# Design review: an antibody Fv against a RelE/ParE family toxin

The target, a bacterial type II toxin-antitoxin system RelE/ParE family toxin: MKPVHFVGSSREDLRELPESVQETSGFQLFKVQQGKEPDDWKPMPTVGAGVQEIRVREASGAYRVFYVAKFQEAVYVLHVFEKRSQKTA

The starting Fv: VH: EVQLVESGGGLVQPGGSLRLSCAASGFTISNRNLHWVRQAPGKGLEWVAYIDVSSGDTDYADSVKGRFTISADTSKNTAYLQMNSLRAEDTAVYYCARLVPVLGVNLFLYKMYWGQGTLVTVSS VL: DIQMTQSPSSLSASVGDRVTITCRASQDIYDYLAWYQQKPGKAPKLLIYSADNLESGVPSRFSGSGSGTDFTLTISSLQPEDFATYYCQQVLKNPYTFGQGTKVEIK

The two are predicted to dock like this:
Amino acid sequence: MKPVHFVGSSREDLRELPESVQETSGFQLFKVQQGKEPDDWKPMPTVGAGVQEIRVREASGAYRVFYVAKFQEAVYVLHVFEKRSQKTA
Amino acid sequence: EVQLVESGGGLVQPGGSLRLSCAASGFTISNRNLHWVRQAPGKGLEWVAYIDVSSGDTDYADSVKGRFTISADTSKNTAYLQMNSLRAEDTAVYYCARLVPVLGVNLFLYKMYWGQGTLVTVSS
Amino acid sequence: DIQMTQSPSSLSASVGDRVTITCRASQDIYDYLAWYQQKPGKAPKLLIYSADNLESGVPSRFSGSGSGTDFTLTISSLQPEDFATYYCQQVLKNPYTFGQGTKVEIK
């Protein structure tokens, strides 16, 4: 099972999110480490080849975890953020 | 406060059935993993079963496959272990546990937290 | 399945002694290893997670080391309350198997 590696500020960004979001994200990444798919994900080819997005929904908000798992040495977490609701104007 | 509380243990004859409950409080079991671990009297710890509550994926120790079923009811925040065709060797304290990812310096770390257990005795 | 082998199965030591318990995995588990203390009639208590991380509230005389397949739990100065059975567990993949335990008796 390959490790998770955080790239750029992604670790610090995740730490600033609610603890329940950190735990949920950790479980979804744990599935990826085991060769399984997250529960709610989509490909993000516009970000880069092999980049995928985990979608985390909680009472506190909606969150996204961008990662790439195609490399044999690690699962790389690229970006973590809260998705602010988009207003329909 | 995060807690796991097991219940439903008791005395049952060989070939009988019991259902154990693991009531969670302080967190929701949605999007979480839950485990059952048992310990026969005077023996070591044995992992029994696993459920990924969100996907419904399950796994079992070979010693219980086909006889035990793990399930979850998110509306009651409770996991269950249905134990059928019980044998004397199933006599044990049964613990509910959860594996929790914790954010470390450069990676996730993993802890398992346990309930207090419920005793199942299979005896004539 | 990943087999976990502890040694010794039991030991006796005096208060103040340094105690070491080893755990070997049948395949590389990186640092996905936990150590537990269990006293009679009680649930296992987490001591060390991810091979060398001390759980909150656990005395600093407990430490863990190792990676890959060989791991060690150390009690730097044994206390009377450390009389217990100790277990290692791999948490890399299901089934999350345990070592057979090491009973520590205080003389």

The structures were models and the outcomes were computed, so every binding effect here is a prediction. Numbering is sequential along each chain. Binder residues are labelled heavy or light, and all others belong to the target.

The site lay mainly on two target helices. One presented Arg11, Leu14 and Arg15, beside Phe6 from a strand, and met the tip of CDR-H3. The other presented Glu23, Gly26, Phe27, Phe30 and Lys31 to the heavy-chain loops. The light chain reached Met1, Phe30 and Gln33.

## 1. Heavy R32A

With heavy R32A installed, the Fv was predicted to be an inferior binder. Heavy Arg32, in CDR-H1, had formed a salt bridge with target Glu23, hydrogen-bonded to Thr24 and the Ser20 backbone, and packed against Glu23 and Phe27. Alanine kept no lasting contact, probably because it lacked both reach and charge. The starting Fv remained the working design.

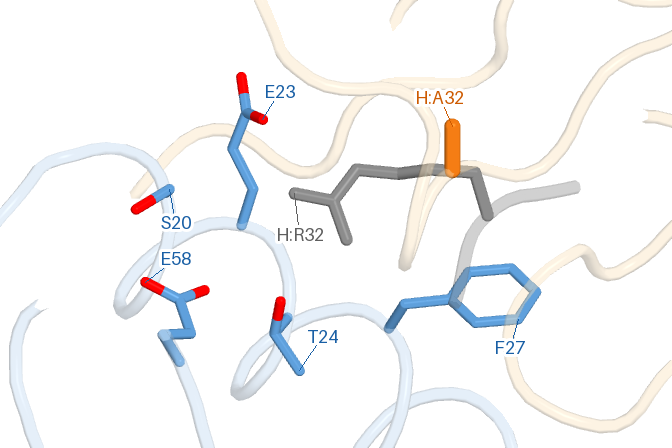
Heavy R32A near target Ser20, Glu23, Thr24 and Phe27, with the old side chain gray, the new one orange and target residues blue. In every panel, a dashed line is a polar contact in that particular model; the discussion ignores those that don't recur across predictions.

## 2. Heavy L103K and Y110T

On this prediction, heavy L103K with Y110T made binding far weaker. In CDR-H3, heavy Leu103 had nestled against target Phe6, Arg11, Leu14 and Arg15, while heavy Tyr110 had rested on Phe30 and hydrogen-bonded to Gln33. The variant could not be placed reliably. Either the added charge or the lost ring could have been responsible, and both mutations were dropped.

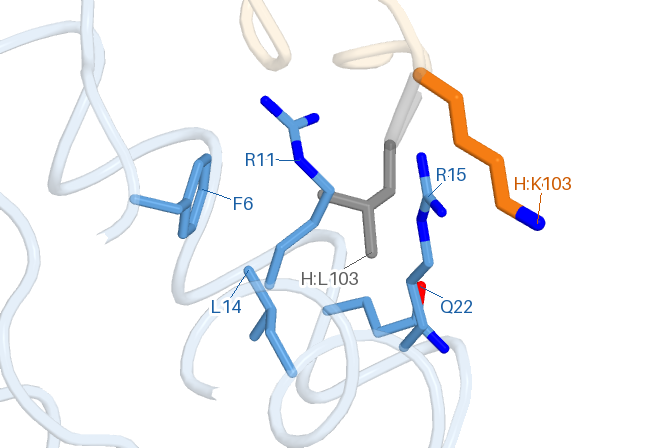
Heavy L103K beside target Phe6, Arg11, Leu14 and Arg15.

## 3. Heavy R32K

Heavy R32K weakened predicted affinity for the target. Lysine kept the positive charge but only grazed target Glu23 and Phe27, without arginine's salt bridge or hydrogen bonds. Heavy Asn31 picked up a hydrogen bond to Thr24. Charge alone apparently could not replace the branched guanidinium group in this setting, so arginine stayed.

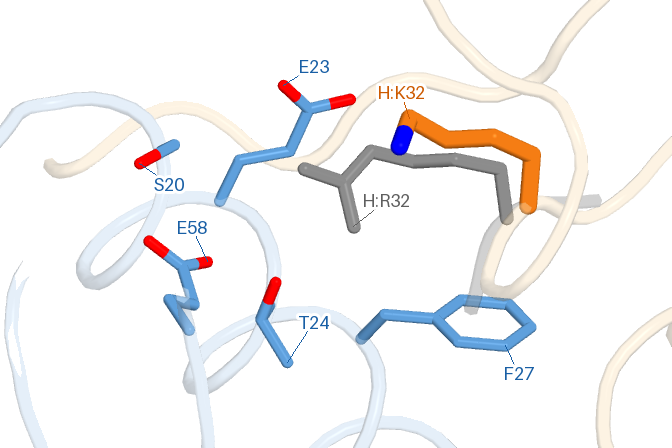
Heavy R32K near target Glu23, Thr24 and Phe27.

## 4. Heavy N33K

Heavy N33K amounted to a large downgrade in modelled binding. Heavy Asn33, in CDR-H1, had packed against target Phe27, and the lysine variant had no dependable bound position. A long, charged side chain may have been hard to accommodate against that aromatic surface. It was not kept.

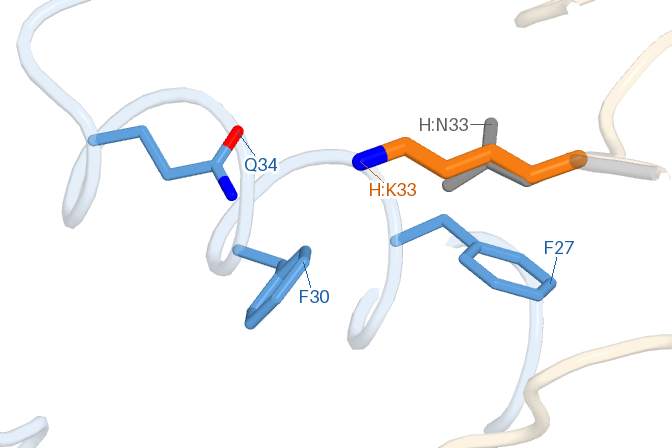
Heavy N33K, laid onto the earlier design's pose, near target Phe27, Phe30 and Gln34.

## 5. Heavy N33F

With heavy N33F in place, the model indicated a poorer binder. Phenylalanine kept the contact with target Phe27 and added Phe30, so the contacts did not explain the decline. Together with the lysine result, this suggested a position with little room for larger side chains. Asparagine stayed.

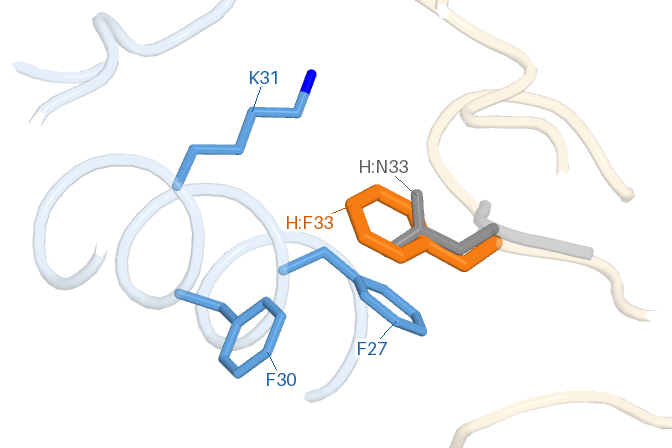
Heavy N33F near target Phe27, Phe30 and Lys31.

## 6. Heavy Y110F

Heavy Y110F was predicted to make binding little different. Removing the hydroxyl cost the hydrogen bond to target Gln33, but the ring stayed on Phe30 and also reached Phe27. Light Tyr32 lost its own bond to Gln33, heavy Leu99 moved from Phe30 to Phe27, and heavy Asn31 and Arg32 gained polar contacts with Glu58. The Gln33 bonds appeared dispensable or readily offset. The working design was unchanged.

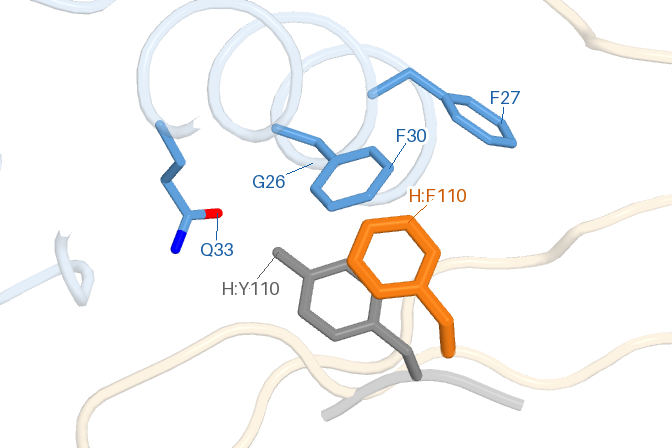
Heavy Y110F near target Phe27, Phe30 and Gln33.

## 7. Light K93L

Light K93L lowered the computed affinity. At this CDR-L3 position, lysine and leucine alike only brushed target Gln34. Elsewhere, heavy Leu99 left Phe30, and heavy Tyr110 and light Tyr32 lost their bonds to Gln33. Similar losses had been tolerated in round 6, so the cause remained unclear. Lysine was retained.

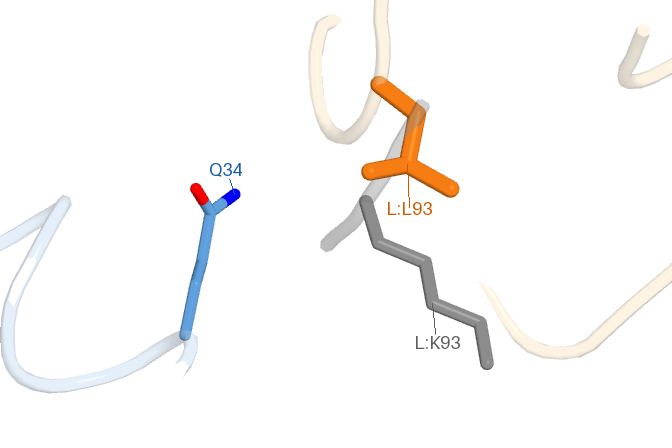
Light K93L near target Gln34.

## 8. Heavy R32Q and light Y30S

Heavy R32Q with light Y30S counted as a predicted downgrade. Glutamine lost the salt bridge and hydrogen bonds of heavy Arg32 and only skimmed target Glu23 and Phe27. In CDR-L1, serine gave up the faint contact of light Tyr30 with Met1. The result resembled the earlier arginine replacements, though the two effects could not be separated. Neither mutation was kept.

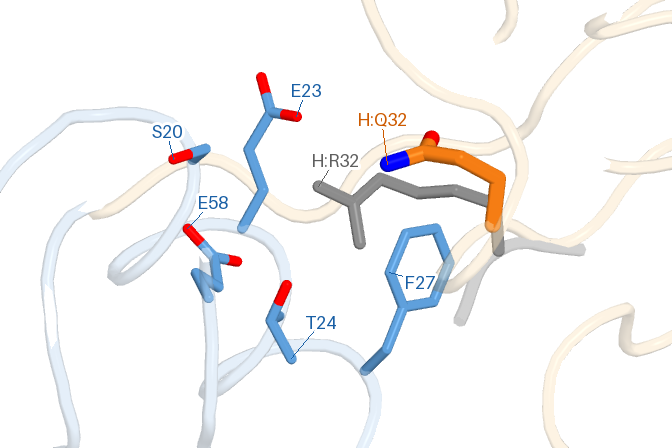
Heavy R32Q near target Glu23, Thr24 and Phe27.

## 9. Heavy R32T, S55A and V105I

With heavy R32T, S55A and V105I installed, the Fv was expected to bind less well. Heavy Thr32 retained only a glancing contact with target Phe27. Heavy Ala55, like the serine before it, sat at the fringe of Lys31 and Asp39, and heavy Ile105 preserved the backbone hydrogen bond to Arg11. Losing arginine's network was the most visible change, but it was not isolated. All three were discarded.

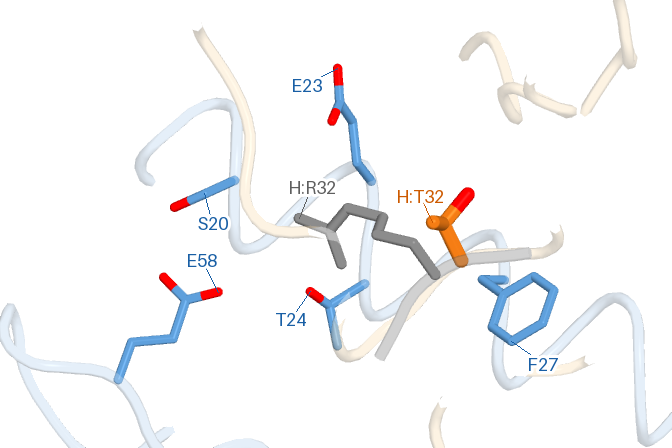
Heavy R32T near target Glu23, Thr24 and Phe27.

## 10. Heavy P101F

On this prediction, heavy P101F made binding stronger. The CDR-H3 proline had lain against target Glu23, Gly26 and Phe27. Phenylalanine exchanged Glu23 for Phe30. Since glycine has no side chain, Gly26 plausibly left room for a ring to settle on the helix beside the two target phenylalanines. Heavy Asp52 gained packing on Phe27 as heavy Arg32 lost it, and light Tyr32 gained Phe30. This variant became the working design.

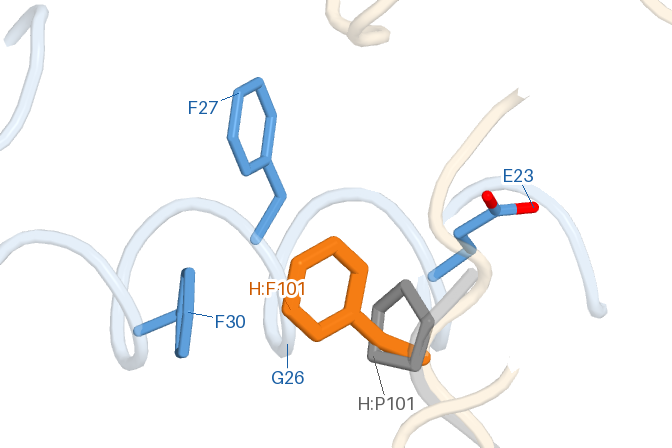
Heavy P101F near target Glu23, Gly26, Phe27 and Phe30.

## 11. Heavy N31Q

Heavy N31Q left predicted affinity about as it was. The longer CDR-H1 amide still packed on target Thr24 and added a hydrogen bond to the Arg57 backbone, while heavy Asp57 gained a salt bridge with Lys36. Such polar contacts may do little more than repay the cost of displacing water. The mutation was not carried forward.

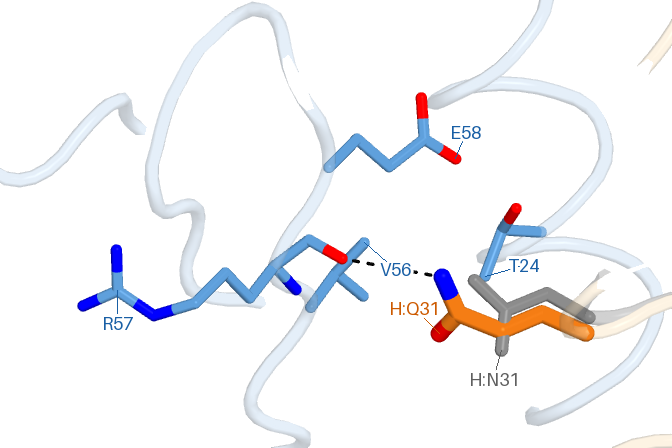
Heavy N31Q near target Thr24, Arg57 and Glu58.

## 12. Heavy S54K and light Y32F

Heavy S54K with light Y32F was an upgrade to modelled binding. In CDR-H2, lysine replaced serine's hydrogen bond to target Asp39 with packing against it. No salt bridge appeared, although a positive charge could suit that acidic neighbour. In CDR-L1, phenylalanine kept tyrosine's packing on Met1 and Phe30 while giving up the bond to Gln33. Neither could be credited alone, and both entered the working design.

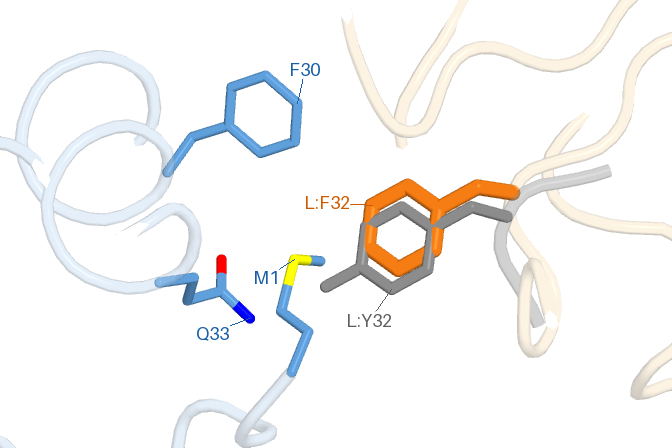
Light Y32F near target Met1, Phe30 and Gln33.

## 13. Heavy R32T, heavy L107R and light Y96L

With heavy R32T, heavy L107R and light Y96L installed, the Fv was predicted to be a superior binder. Threonine gave up arginine's hydrogen bonds and its salt bridges to target Glu23 and Glu58, merely grazing Phe27. Heavy Leu107 had brushed Val4 and Phe6, and light Tyr96 had brushed Phe30 and Gln34, but neither replacement held a contact.

Heavy Val100 gained packing on Glu23, while heavy Asn31, Leu99 and Phe108 lost Glu58, Phe30 and Leu14, respectively. The contacts did not account for the gain. Arginine's value at heavy position 32 seemed to depend on the surrounding sequence, which now included heavy Phe101. All three mutations joined the working design.

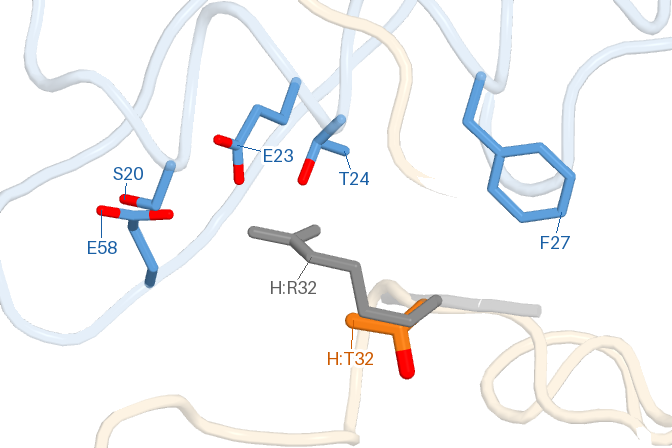
Heavy R32T near target Glu23, Thr24, Phe27 and Glu58.

## 14. Heavy L103K

Heavy L103K, this time alone, was predicted to make binding far weaker. Lysine still packed on target Phe6, Arg11 and Leu14, but brought its positive charge close to Arg11 and Arg15. The backbone hydrogen bonds from this position to Arg15 and from heavy Gly104 to Arg11 disappeared, although heavy Phe108 regained Leu14. Repulsion probably unsettled the loop tip, which could also explain round 2. Leucine stayed.

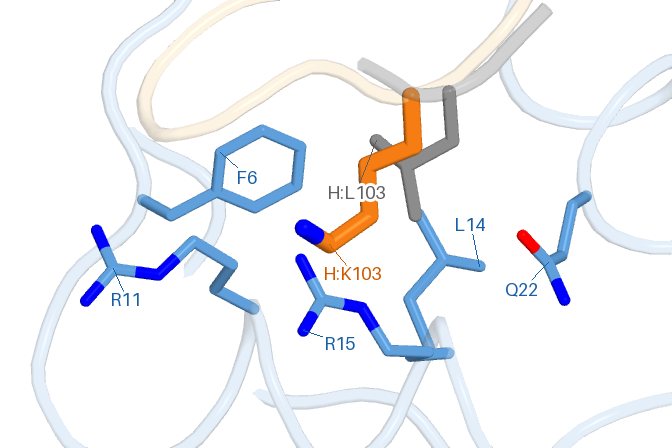
Heavy L103K beside target Phe6, Arg11, Leu14 and Arg15.

## 15. Heavy D52I, heavy F101L and light F32Y

Together, heavy D52I, heavy F101L and light F32Y sharply reduced computed affinity. Isoleucine packed on target Phe27 and Lys31 but could not keep aspartate's salt bridge to Lys31. Heavy Leu101 held only Gly26, losing Phe27 and Phe30, and light Tyr32 left Met1 and Phe30 for Pro3.

The Fv shifted on the target. Heavy Asn31 traded Thr24 and Arg57 for Ser20, heavy Lys54 left Asp39, and heavy Tyr50 met Phe30 and Lys36. Lost aromatic packing and the lost charge pair were both plausible causes. The set was dropped.

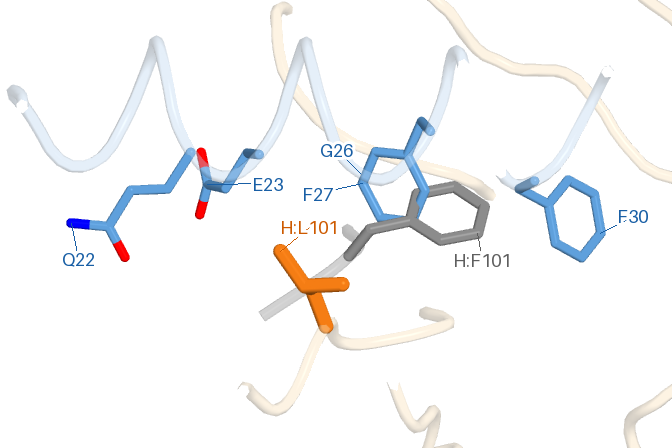
Heavy F101L near target Gly26, Phe27 and Phe30.

## 16. Heavy D57Y, heavy L103R and light F32N

Heavy D57Y, heavy L103R and light F32N amounted to a large predicted downgrade, and no trustworthy complex emerged. Heavy Asp57 had only skirted target Lys31, whereas light Phe32 had covered Met1 and Phe30. Arginine at heavy position 103 may have repeated lysine's repulsion with Arg11 and Arg15, but the mutations could not be judged separately. None was kept.

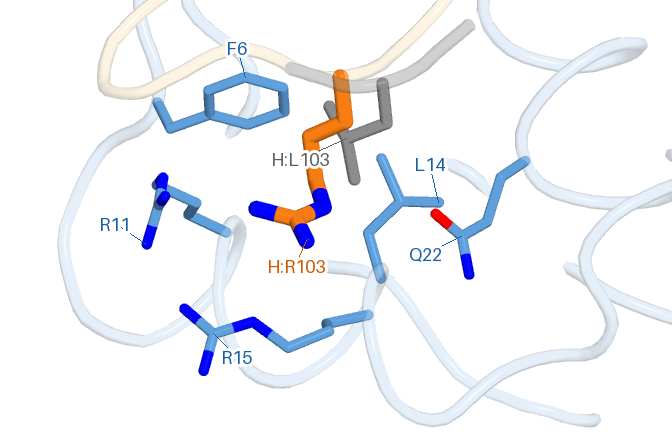
Heavy L103R beside target Phe6, Arg11, Leu14 and Arg15.

## 17. Heavy N33L, heavy F101L and light L92R

With heavy N33L, heavy F101L and light L92R in place, the model indicated a far poorer binder whose placement was uncertain. The set enlarged the side chain facing target Phe27, removed the ring spanning Gly26, Phe27 and Phe30, and put a charge where leucine had packed on Met1. Any of these could have contributed, and the working design stood.

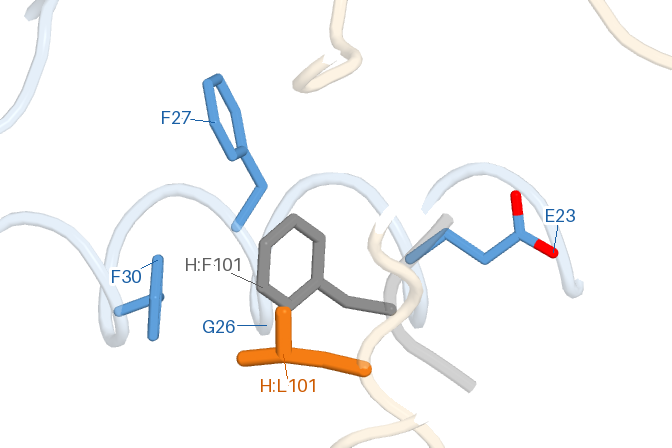
Heavy F101L near target Glu23, Gly26, Phe27 and Phe30.

## 18. Heavy F101Y and G104D

On this prediction, heavy F101Y with G104D made little difference to binding. Tyrosine preserved the packing on target Gly26, Phe27 and Phe30, suggesting that either ring could serve. At heavy position 104, the backbone hydrogen bond moved from Arg11 to Arg15, with no salt bridge from the aspartate, and heavy Leu103 lost its packing on Arg11. The pair was not adopted.

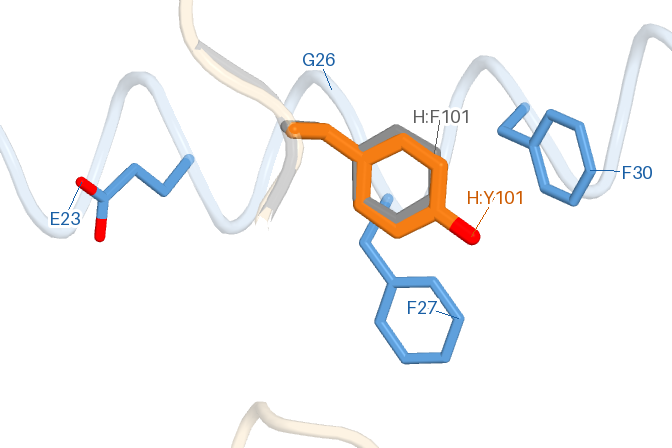
Heavy F101Y near target Gly26, Phe27 and Phe30.

## The resulting design

The best design came from round 13 and carried heavy R32T, S54K, P101F and L107R with light Y32F and Y96L. It was predicted to bind far better than the starting Fv, with a confidently modelled interface.

Its sequence: VH: EVQLVESGGGLVQPGGSLRLSCAASGFTISNTNLHWVRQAPGKGLEWVAYIDVKSGDTDYADSVKGRFTISADTSKNTAYLQMNSLRAEDTAVYYCARLVFVLGVNRFLYKMYWGQGTLVTVSS VL: DIQMTQSPSSLSASVGDRVTITCRASQDIYDFLAWYQQKPGKAPKLLIYSADNLESGVPSRFSGSGSGTDFTLTISSLQPEDFATYYCQQVLKNPLTFGQGTKVEIK

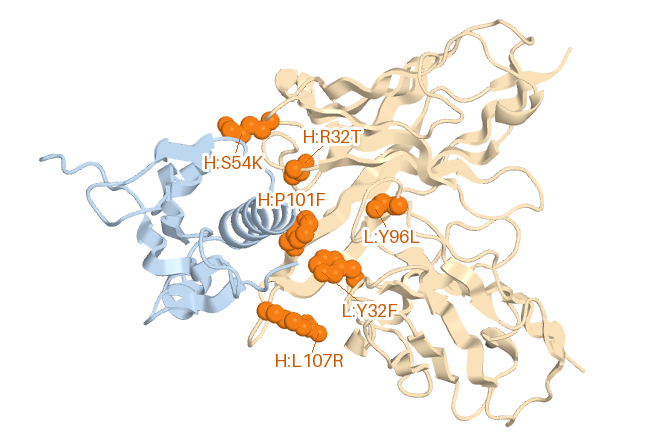
The final complex, with the target pale blue, the binder pale orange and side chains that differ from the start as orange spheres.

## What this target wants

The predictions favored two mainly hydrophobic contacts from CDR-H3. One was an aromatic ring at heavy position 101, lying over target Gly26, Phe27 and Phe30. The other was an uncharged leucine at heavy position 103, against Phe6 and Leu14, with the loop backbone bonded to Arg11 and Arg15.

Around them, the favored design kept a compact heavy Asn33 against Phe27, light Phe32 across Met1 and Phe30, and heavy Lys54 beside Asp39. Heavy Asp52 paired with Lys31, heavy Arg98 paired with Glu23, and heavy Phe108 covered Phe6, Gly26 and Leu29. Of these supporting positions, only heavy 33 was tested alone.

The predictions disfavored positive charge at heavy 103, larger side chains at heavy 33, and the combinations that removed the ring at heavy 101. Hydrogen bonds to Gln33 appeared optional, and heavy Arg32 helped in the starting Fv but was absent from the best one. Added contacts did not reliably improve predicted binding, so the most dependable guide was to preserve the two CDR-H3 contacts.